The starting design is a 114-residue nanobody, modelled against an N-acetylmuramoyl-L-alanine amidase from Bacteroidales.

Target sequence: MRTITLIIIHCSATPEGKSLSAEACRQDHILHRGFRDIGYHFYITRDGEIHRGRALEKIGAHCRNHNTHSIGVCYEGGLDANGKPKDTRTLEQKGALLALLRELKRQYPKALVVGHRDLNPMKGCPCFDAVKEYSQVISYQK

Starting nanobody: QVQLVESGGGLVQVGGSLRLSCVVSGSTIDNRAIGWYRQAPGKRREMVADILSESFPIYAGSVKGRFTISRDNAKKTSYLQMNNVKPEDTGVYYCRLEESGTYWGQGTQVTVSS

A model of the two together, with the target as the first chain:
């Protein structure tokens, strides 16, 4: 198993009013990015559904220089209707993200939850402050 | 060597129920993600349900509320209970285990007839 030290939050950069299904995201990554599969390990659509991407043991393709030691979690959204950065997470997405992050912290208790922009200052993704929002995420597993 | 064997597939009427089983040999399934994927003719294999860990199930939206995934670690078995089946549930159902690699079963055919 890979040693995981980061859980990195992304957005799909999909404007409000537009959709990007998990399969459409996968096809975009394969066809336009040259990846072998969707680059994330999890993709969360606007309705809060969690879709599996790459297997956890596989190295992702979502954050240059940080793929080998991380899990990539992407939510559908991140832009307003005019294409400007915005925290577009629905209530369902916020709930799904929190539940998933608690489970991932249970599996990888030493992993830090960060946003893509915290590792690449040229990025606005995930269009909210993931470090601040998830700084208190813990899973009580005794 | 790790092997996964699915069973329980077959013909089922629309609105009916079917229970699939996946038996794992050559490894424990304790604390491992185990799940079910399906492939319809002309489509790619897609997730149906997965238990990410012992107690965190994930469902495709198309099956949520109708299908239930479960596991019995002592028997090294995962179950997929399929209720209120629809024509779009037709396909080959594959069991998947994440261990030191990814392992797949040979698949079991489910055909939903009207």
């Amino acid at each position: 198993m890979r040693t995981i030290t980061l859980i990195i939050i992304h957005c799909s950069a999909t404007p409000e009013g537009k959709s990007l299904s998990a399969e459409a995201c996968r096809q975009d990554h394969i066809l336009h990015r040259g990846f072998r599969d969707i680059g994330y390990h999890f993709y969360i659509t606007r309705d809060g559904e969690i879709h599996r991407g790459r297997a956890l043991e596989k190295i992702g393709a979502h954050c240059r220089n940080h793929n080998t030691h991380s899990i990539g979690v992407c939510y559908e959204g991140g832009l307003d209707a005019n294409g400007k950065p915005k925290d577009t997470r629905t209530l369902e997405q916020k709930g799904a993200l929190l539940a998933l992050l608690r489970e991932l912290k249970r599996q990888y208790p030493k992993a830090l939850v960060v946003g893509h922009r915290d590792l690449n200052p040229m990025k606005g993704c995930p269009c909210f402050d993931a470090v601040k929002e998830y700084s208190q995420v813990i899973s009580y597993q005794k | 060597q790790v092997q996964l064997v699915e069973s329980g597939g077959g013909l089922v009427q629309v609105g009916g129920s079917l229970r699939l089983s996946c038996v794992v040999s050559g490894s424990t399934i304790d604390n491992r993600a185990i799940g079910w994927y399906r492939q319809a003719p002309g489509k790619r294999r897609e997730m149906v349900a997965d238990i990410l860990s012992e107690s965190f199930p994930i469902y495709a939206g198309s099956v949520k509320g109708r299908f239930t995934i479960s596991r019995d670690n002592a028997k090294k078995t995962s179950y997929l209970q399929m209720n209120n089946v629809k024509p779009e549930d037709t396909g080959v159902y594959y069991c998947r285990l994440e261990e030191s690699g990814t392992y797949w079963g040979q698949g079991t055919q489910v055909t939903v007839s009207s």

Numbering runs sequentially along each chain rather than by an antibody scheme. In the binder's CDR2 loop, Leu52 rests against target Phe42, Ile58 against target Ile50, and Phe56 among target Ile50, Ala99, Leu100 and Glu103. Binder Asp50 and CDR3's Glu98 both form salt bridges with target Arg52, while binder Thr102 hydrogen-bonds to target Glu57. The nanobody's framework adds contacts through Arg44, Met47 and Gly61.

All structures here are computer models, and every binding effect is predicted from them rather than measured. Each candidate is built on, and compared with, the best design so far, called the template.

## Candidate 1: I58T

With I58T, predicted affinity decreases sharply. Binder Ile58 makes a hydrophobic contact with target Ile50, and with threonine there the nanobody cannot be placed reliably. The smaller, more polar side chain is probably a poor partner for that oily surface.

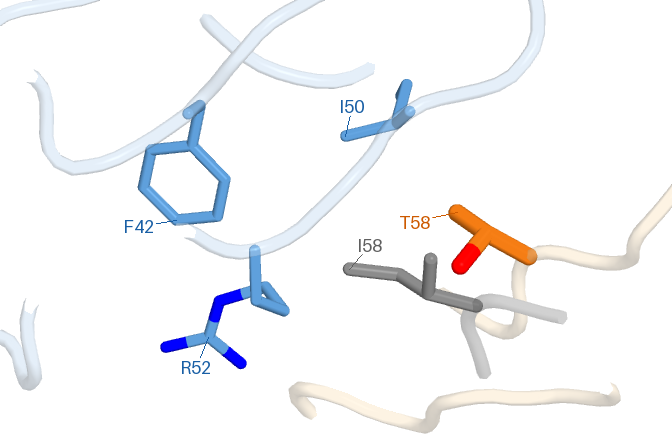
I58T near target Phe42, Ile50 and Arg52, with the old side chain in gray, the new one in orange and target residues in blue. In every panel, a dashed line is a polar contact in that particular model; a bond that most other predictions lack is treated as absent in the text.

## Candidate 2: G101K

G101K, in CDR3, brings a predicted gain and becomes the template. Glycine and lysine both only graze target Glu57. A positive charge near that carboxylate may help, though no salt bridge appears.

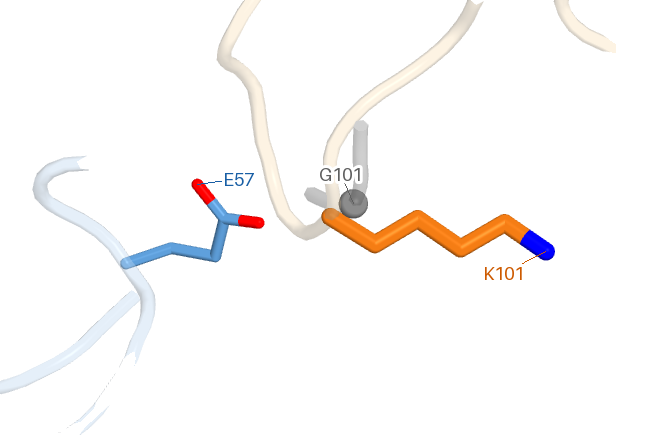
G101K beside target Glu57.

## Candidate 3: E54P

The CDR2 mutation E54P scores below the template. Either residue merely brushes target Arg106, but neighbouring binder Ser53 loses its contact with target Gln107. Proline restricts the backbone and may shift this part of the loop.

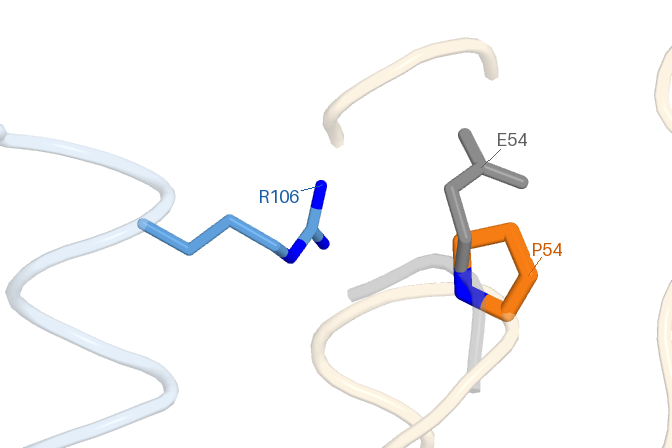
E54P beside target Arg106.

## Candidate 4: F56L

The predicted effect of F56L is negative. Leucine keeps the contacts with target Ala99 and Glu103 but misses Ile50 and Leu100, suggesting that it cannot fill the ring's space. Binder Ser53 also loses its hydrogen bond to target Arg106. New contacts elsewhere, including a salt bridge from binder Lys64 to target Glu49, do not compensate.

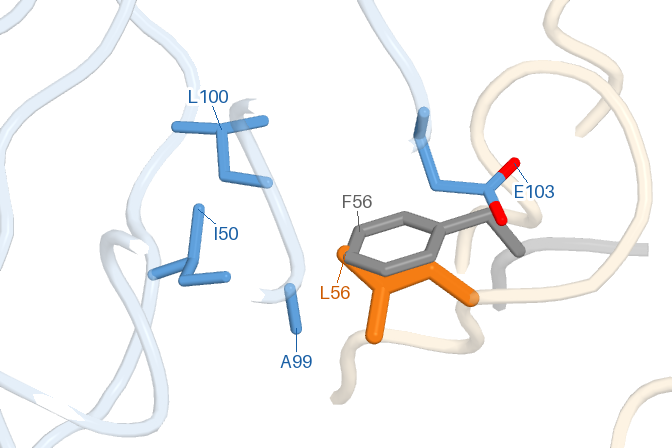
F56L among target Ile50, Ala99, Leu100 and Glu103.

## Candidate 5: F56H

The F56H candidate is expected to be a much weaker binder, and it finds no dependable placement. Histidine keeps a flat ring but is smaller and more polar, likely a poor match for target Ile50, Ala99 and Leu100.

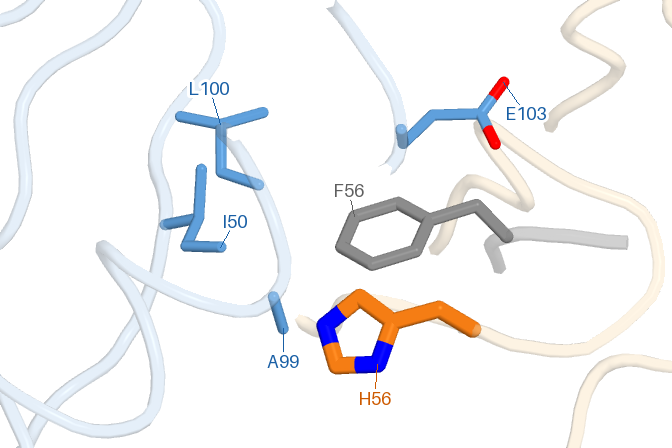
F56H with target Ile50, Ala99, Leu100 and Glu103.

## Candidate 6: E98R

Reversing a CDR3 charge with E98R gives a large predicted loss. The binder's glutamate pairs with target Arg52, lies against Ala55 and hydrogen-bonds to the backbone of Leu56. With arginine, the nanobody sits differently, and the new side chain meets target His51 and forms a salt bridge with Glu49. Repulsion from target Arg52 plausibly disfavors the original arrangement.

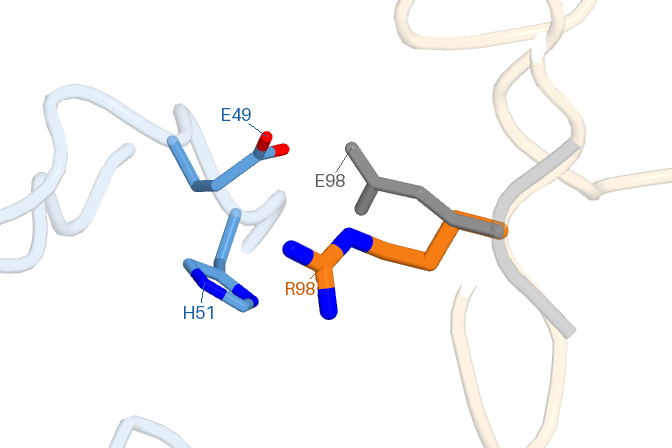
E98R near target Glu49 and His51, with the old binder laid onto the new pose.

## Candidate 7: L52W

Predicted affinity decreases with L52W. In the template, the leucine contacts target Phe42, Arg52 and Glu103, and tryptophan extends that reach to Leu56, Leu100, Leu104 and Gln107. However, hydrogen bonds disappear between binder Ser53 and target Arg106, and between the backbone of binder Thr102 and target Glu57. The bulky ring may gain its contacts by disturbing the surrounding fit.

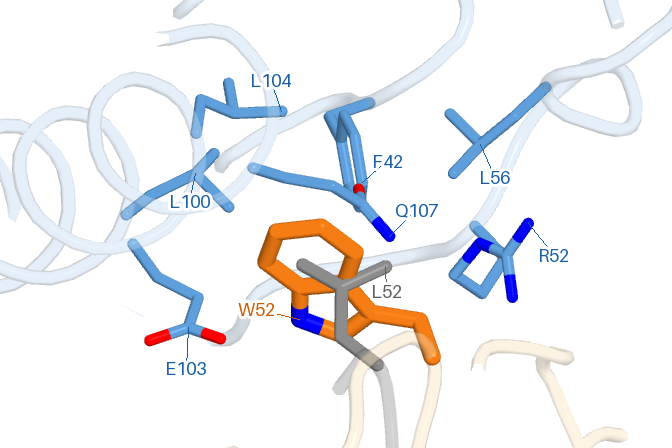
L52W among target Phe42, Arg52, Leu56, Leu100, Glu103, Leu104 and Gln107.

## Candidate 8: S53K

S53K scores far below the template. This CDR2 serine hydrogen-bonds to target Glu103 and Arg106 and touches Gln107, whereas lysine keeps only the Gln107 contact. It may be too long for the space, and its charge may be unwelcome near target Arg106.

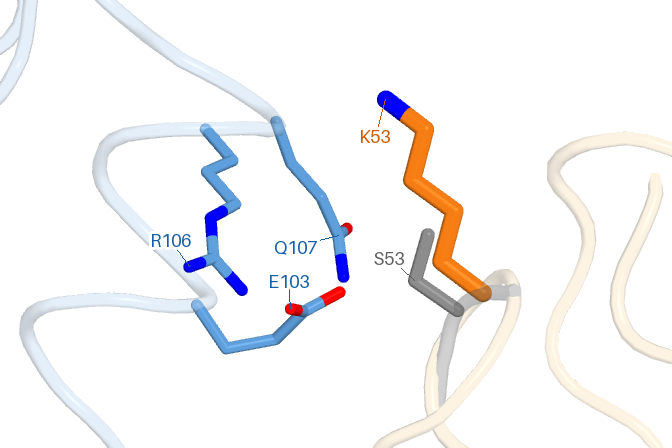
S53K near target Glu103, Arg106 and Gln107.

## Candidate 9: R32Y and S53G

Together, R32Y and S53G increase predicted affinity, and both enter the template. Binder position 32, in CDR1, has no consistent target contact before or after. Glycine at 53 gives up serine's hydrogen bonds and only skims target Glu103 and Gln107, while binder Glu98 no longer sits close to the like-charged target Glu57. Relief of that repulsion could contribute, but neither mutation can be credited alone.

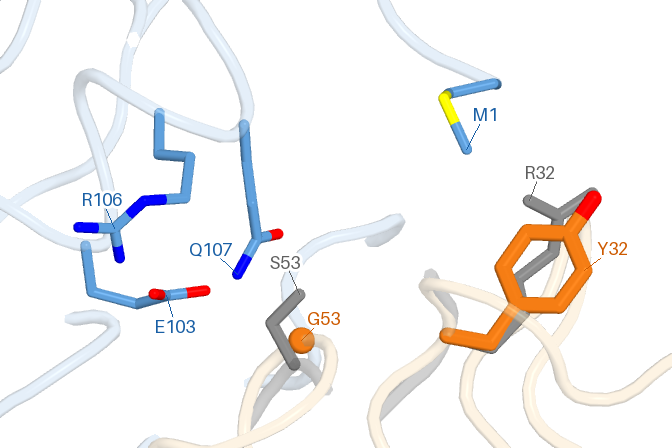
S53G and R32Y with target Met1, Glu103, Arg106 and Gln107.

## Candidate 10: T102N

T102N produces a predicted loss. The CDR3 threonine hydrogen-bonds to target Glu57 through both backbone and side chain, while asparagine makes only a glancing contact with target Ala55. Polarity alone seems insufficient without the geometry to make those bonds.

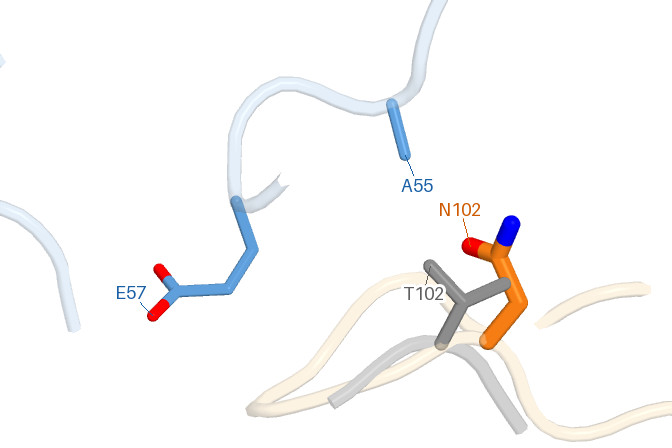
T102N near target Ala55 and Glu57.

## Candidate 11: F56Y

F56Y adds just a hydroxyl, and the predicted effect is strongly negative. Tyrosine still meets target Ile50, Ala99 and Glu103 but loses Leu100. Binder Leu52 also parts from target Glu103, although binder Ile58 gains contact with target Arg52. Together with the leucine and histidine results, this suggests a snug site suited to a wholly nonpolar ring.

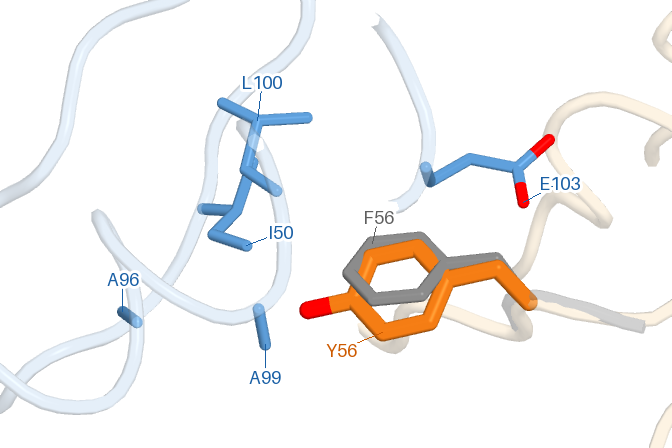
F56Y among target Ile50, Ala96, Ala99, Leu100 and Glu103.

## Candidate 12: L52N

L52N is expected to make a far weaker binder. Leucine lies against target Phe42 and Glu103, whereas the similarly sized but polar asparagine yields no convincing complex. Given the tryptophan result too, this position appears to favor a medium-sized hydrophobic side chain.

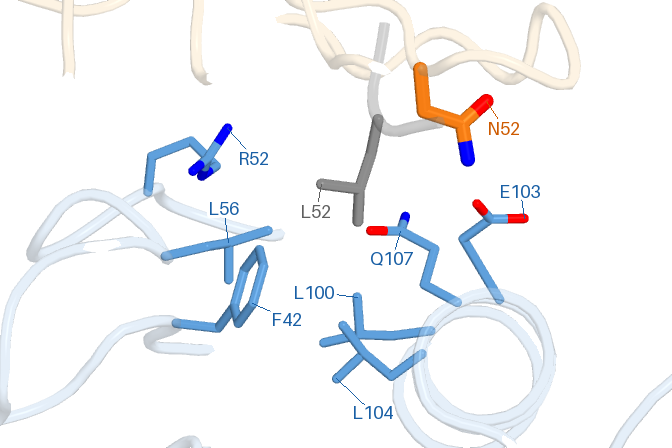
L52N laid onto the earlier design's pose, near target residues including Phe42, Leu100 and Glu103.

## Candidate 13: S100I

In CDR3, S100I scores below the template. Serine and isoleucine are both at the fringe of target Met1 and Glu57, so the contacts do not explain the difference.

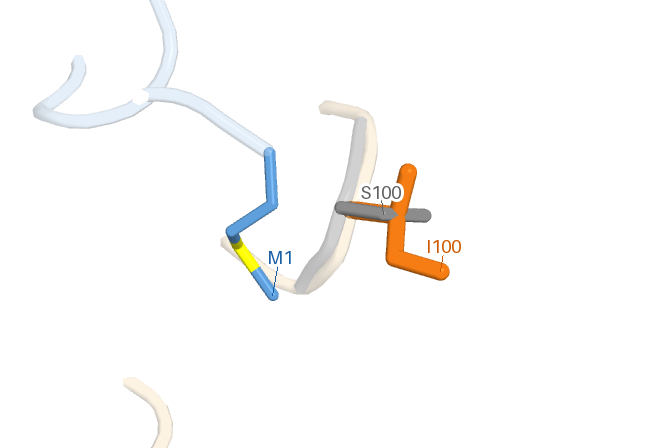
S100I beside target Met1.

## Candidate 14: P57L

The predicted effect of P57L is positive, and the template takes it on. Neither residue makes lasting contact with the target. Since the position lies between binder Phe56 and Ile58, removing proline may let those CDR2 neighbours settle better, though the contacts show no such change.

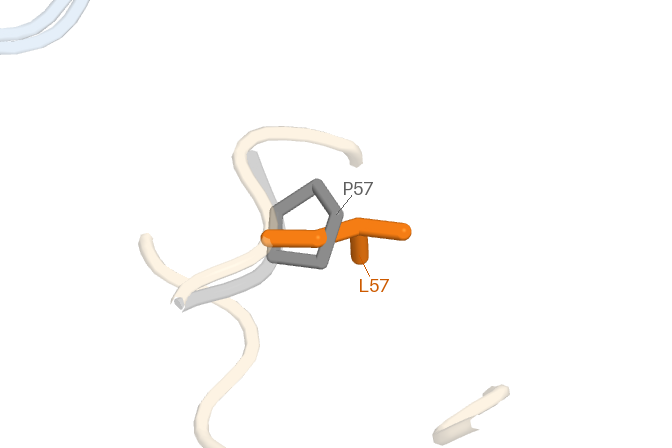
P57L, with no target residue close enough to draw.

## Candidate 15: G53L

Predicted affinity decreases steeply with G53L. Glycine sits lightly beside target Glu103 and Gln107, and with leucine the nanobody's placement becomes uncertain. As with lysine, there may be too little room against this target helix.

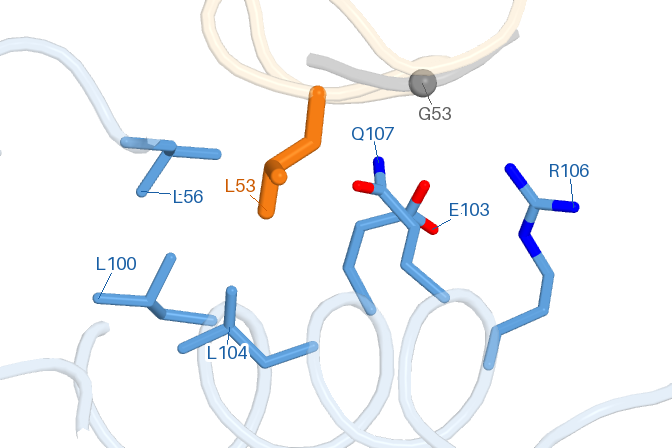
G53L with target Leu56, Leu100, Glu103, Leu104, Arg106 and Gln107.

## Candidate 16: G53F and E98Y

Combining G53F and E98Y brings a large predicted loss, and no reliable binding arrangement emerges. Phenylalanine adds bulk where glycine approached target Glu103 and Gln107, while tyrosine removes a charge that paired with target Arg52. Either or both could be responsible.

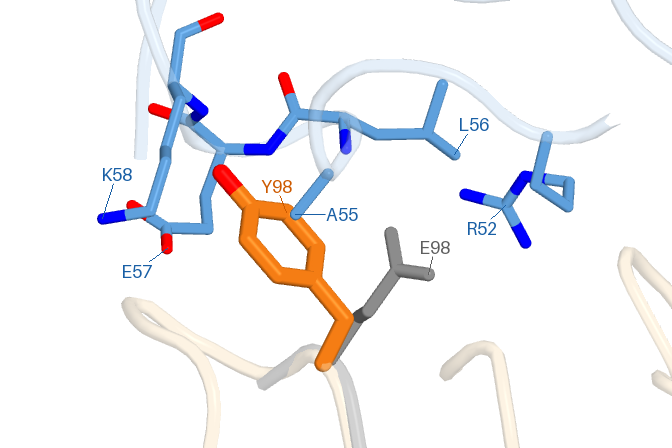
E98Y laid onto the earlier design's pose, near target Arg52, Ala55, Leu56, Glu57 and Lys58.

## Candidate 17: A33E

The CDR1 mutation A33E scores far below the template. Alanine hardly reaches target Arg52, while glutamate forms a salt bridge with it. But binder Asp50 and Glu98 both lose their own bridges to that arginine, and Glu98 also loses contact with target Ala55. The new acid seems to compete with a better existing arrangement.

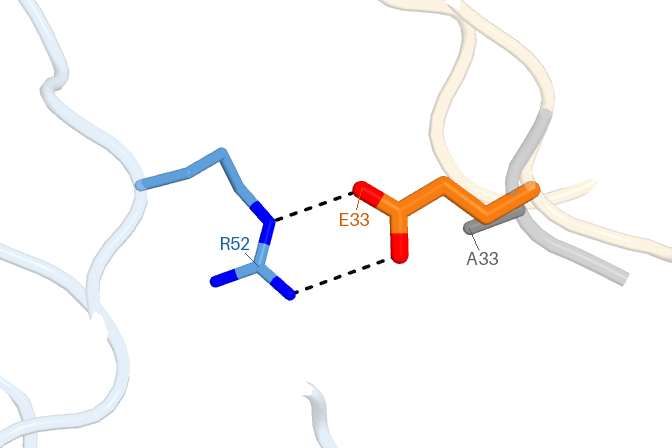
A33E beside target Arg52.

## The final design

The best design is candidate 14, carrying R32Y, S53G, P57L and G101K. It is expected to be a much stronger binder than the starting nanobody, and its interface is predicted with confidence.

Final sequence: QVQLVESGGGLVQVGGSLRLSCVVSGSTIDNYAIGWYRQAPGKRREMVADILGESFLIYAGSVKGRFTISRDNAKKTSYLQMNNVKPEDTGVYYCRLEESKTYWGQGTQVTVSS

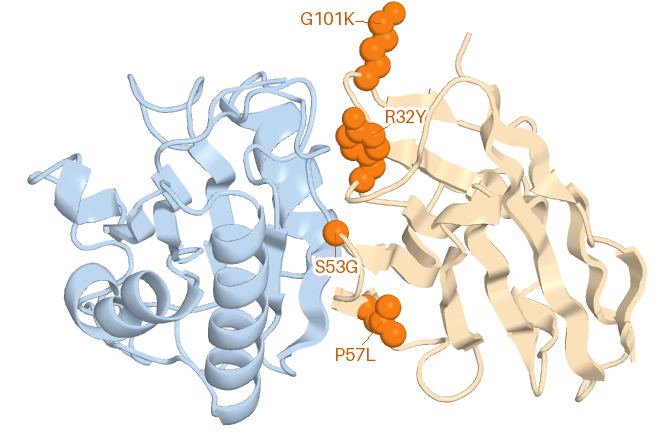
The whole final complex, with the target in pale blue, the binder in pale orange and side chains that differ from the start as orange spheres.

## What this target wants

The predictions favor a closely fitted hydrophobic CDR2: leucine at binder position 52 against target Phe42, phenylalanine at 56 against target Ile50, Ala99 and Leu100, and isoleucine at 58 against target Ile50. Alongside it, they favor the binder's acidic Asp50 and Glu98 around target Arg52, and binder Thr102 hydrogen-bonded to target Glu57.

The predicted gains come from the edges of this core, with binder Lys101, Leu57, and Gly53 paired with Tyr32. The models argue against polar replacements at binder positions 52, 56 and 58, an oversized ring at 52, a smaller side chain at 56, bulk at 53, proline at 54 and isoleucine at 100. They also disfavor reversing the charge at 98 or adding a rival acid at 33, as a new contact can cost more than it brings when it displaces existing ones.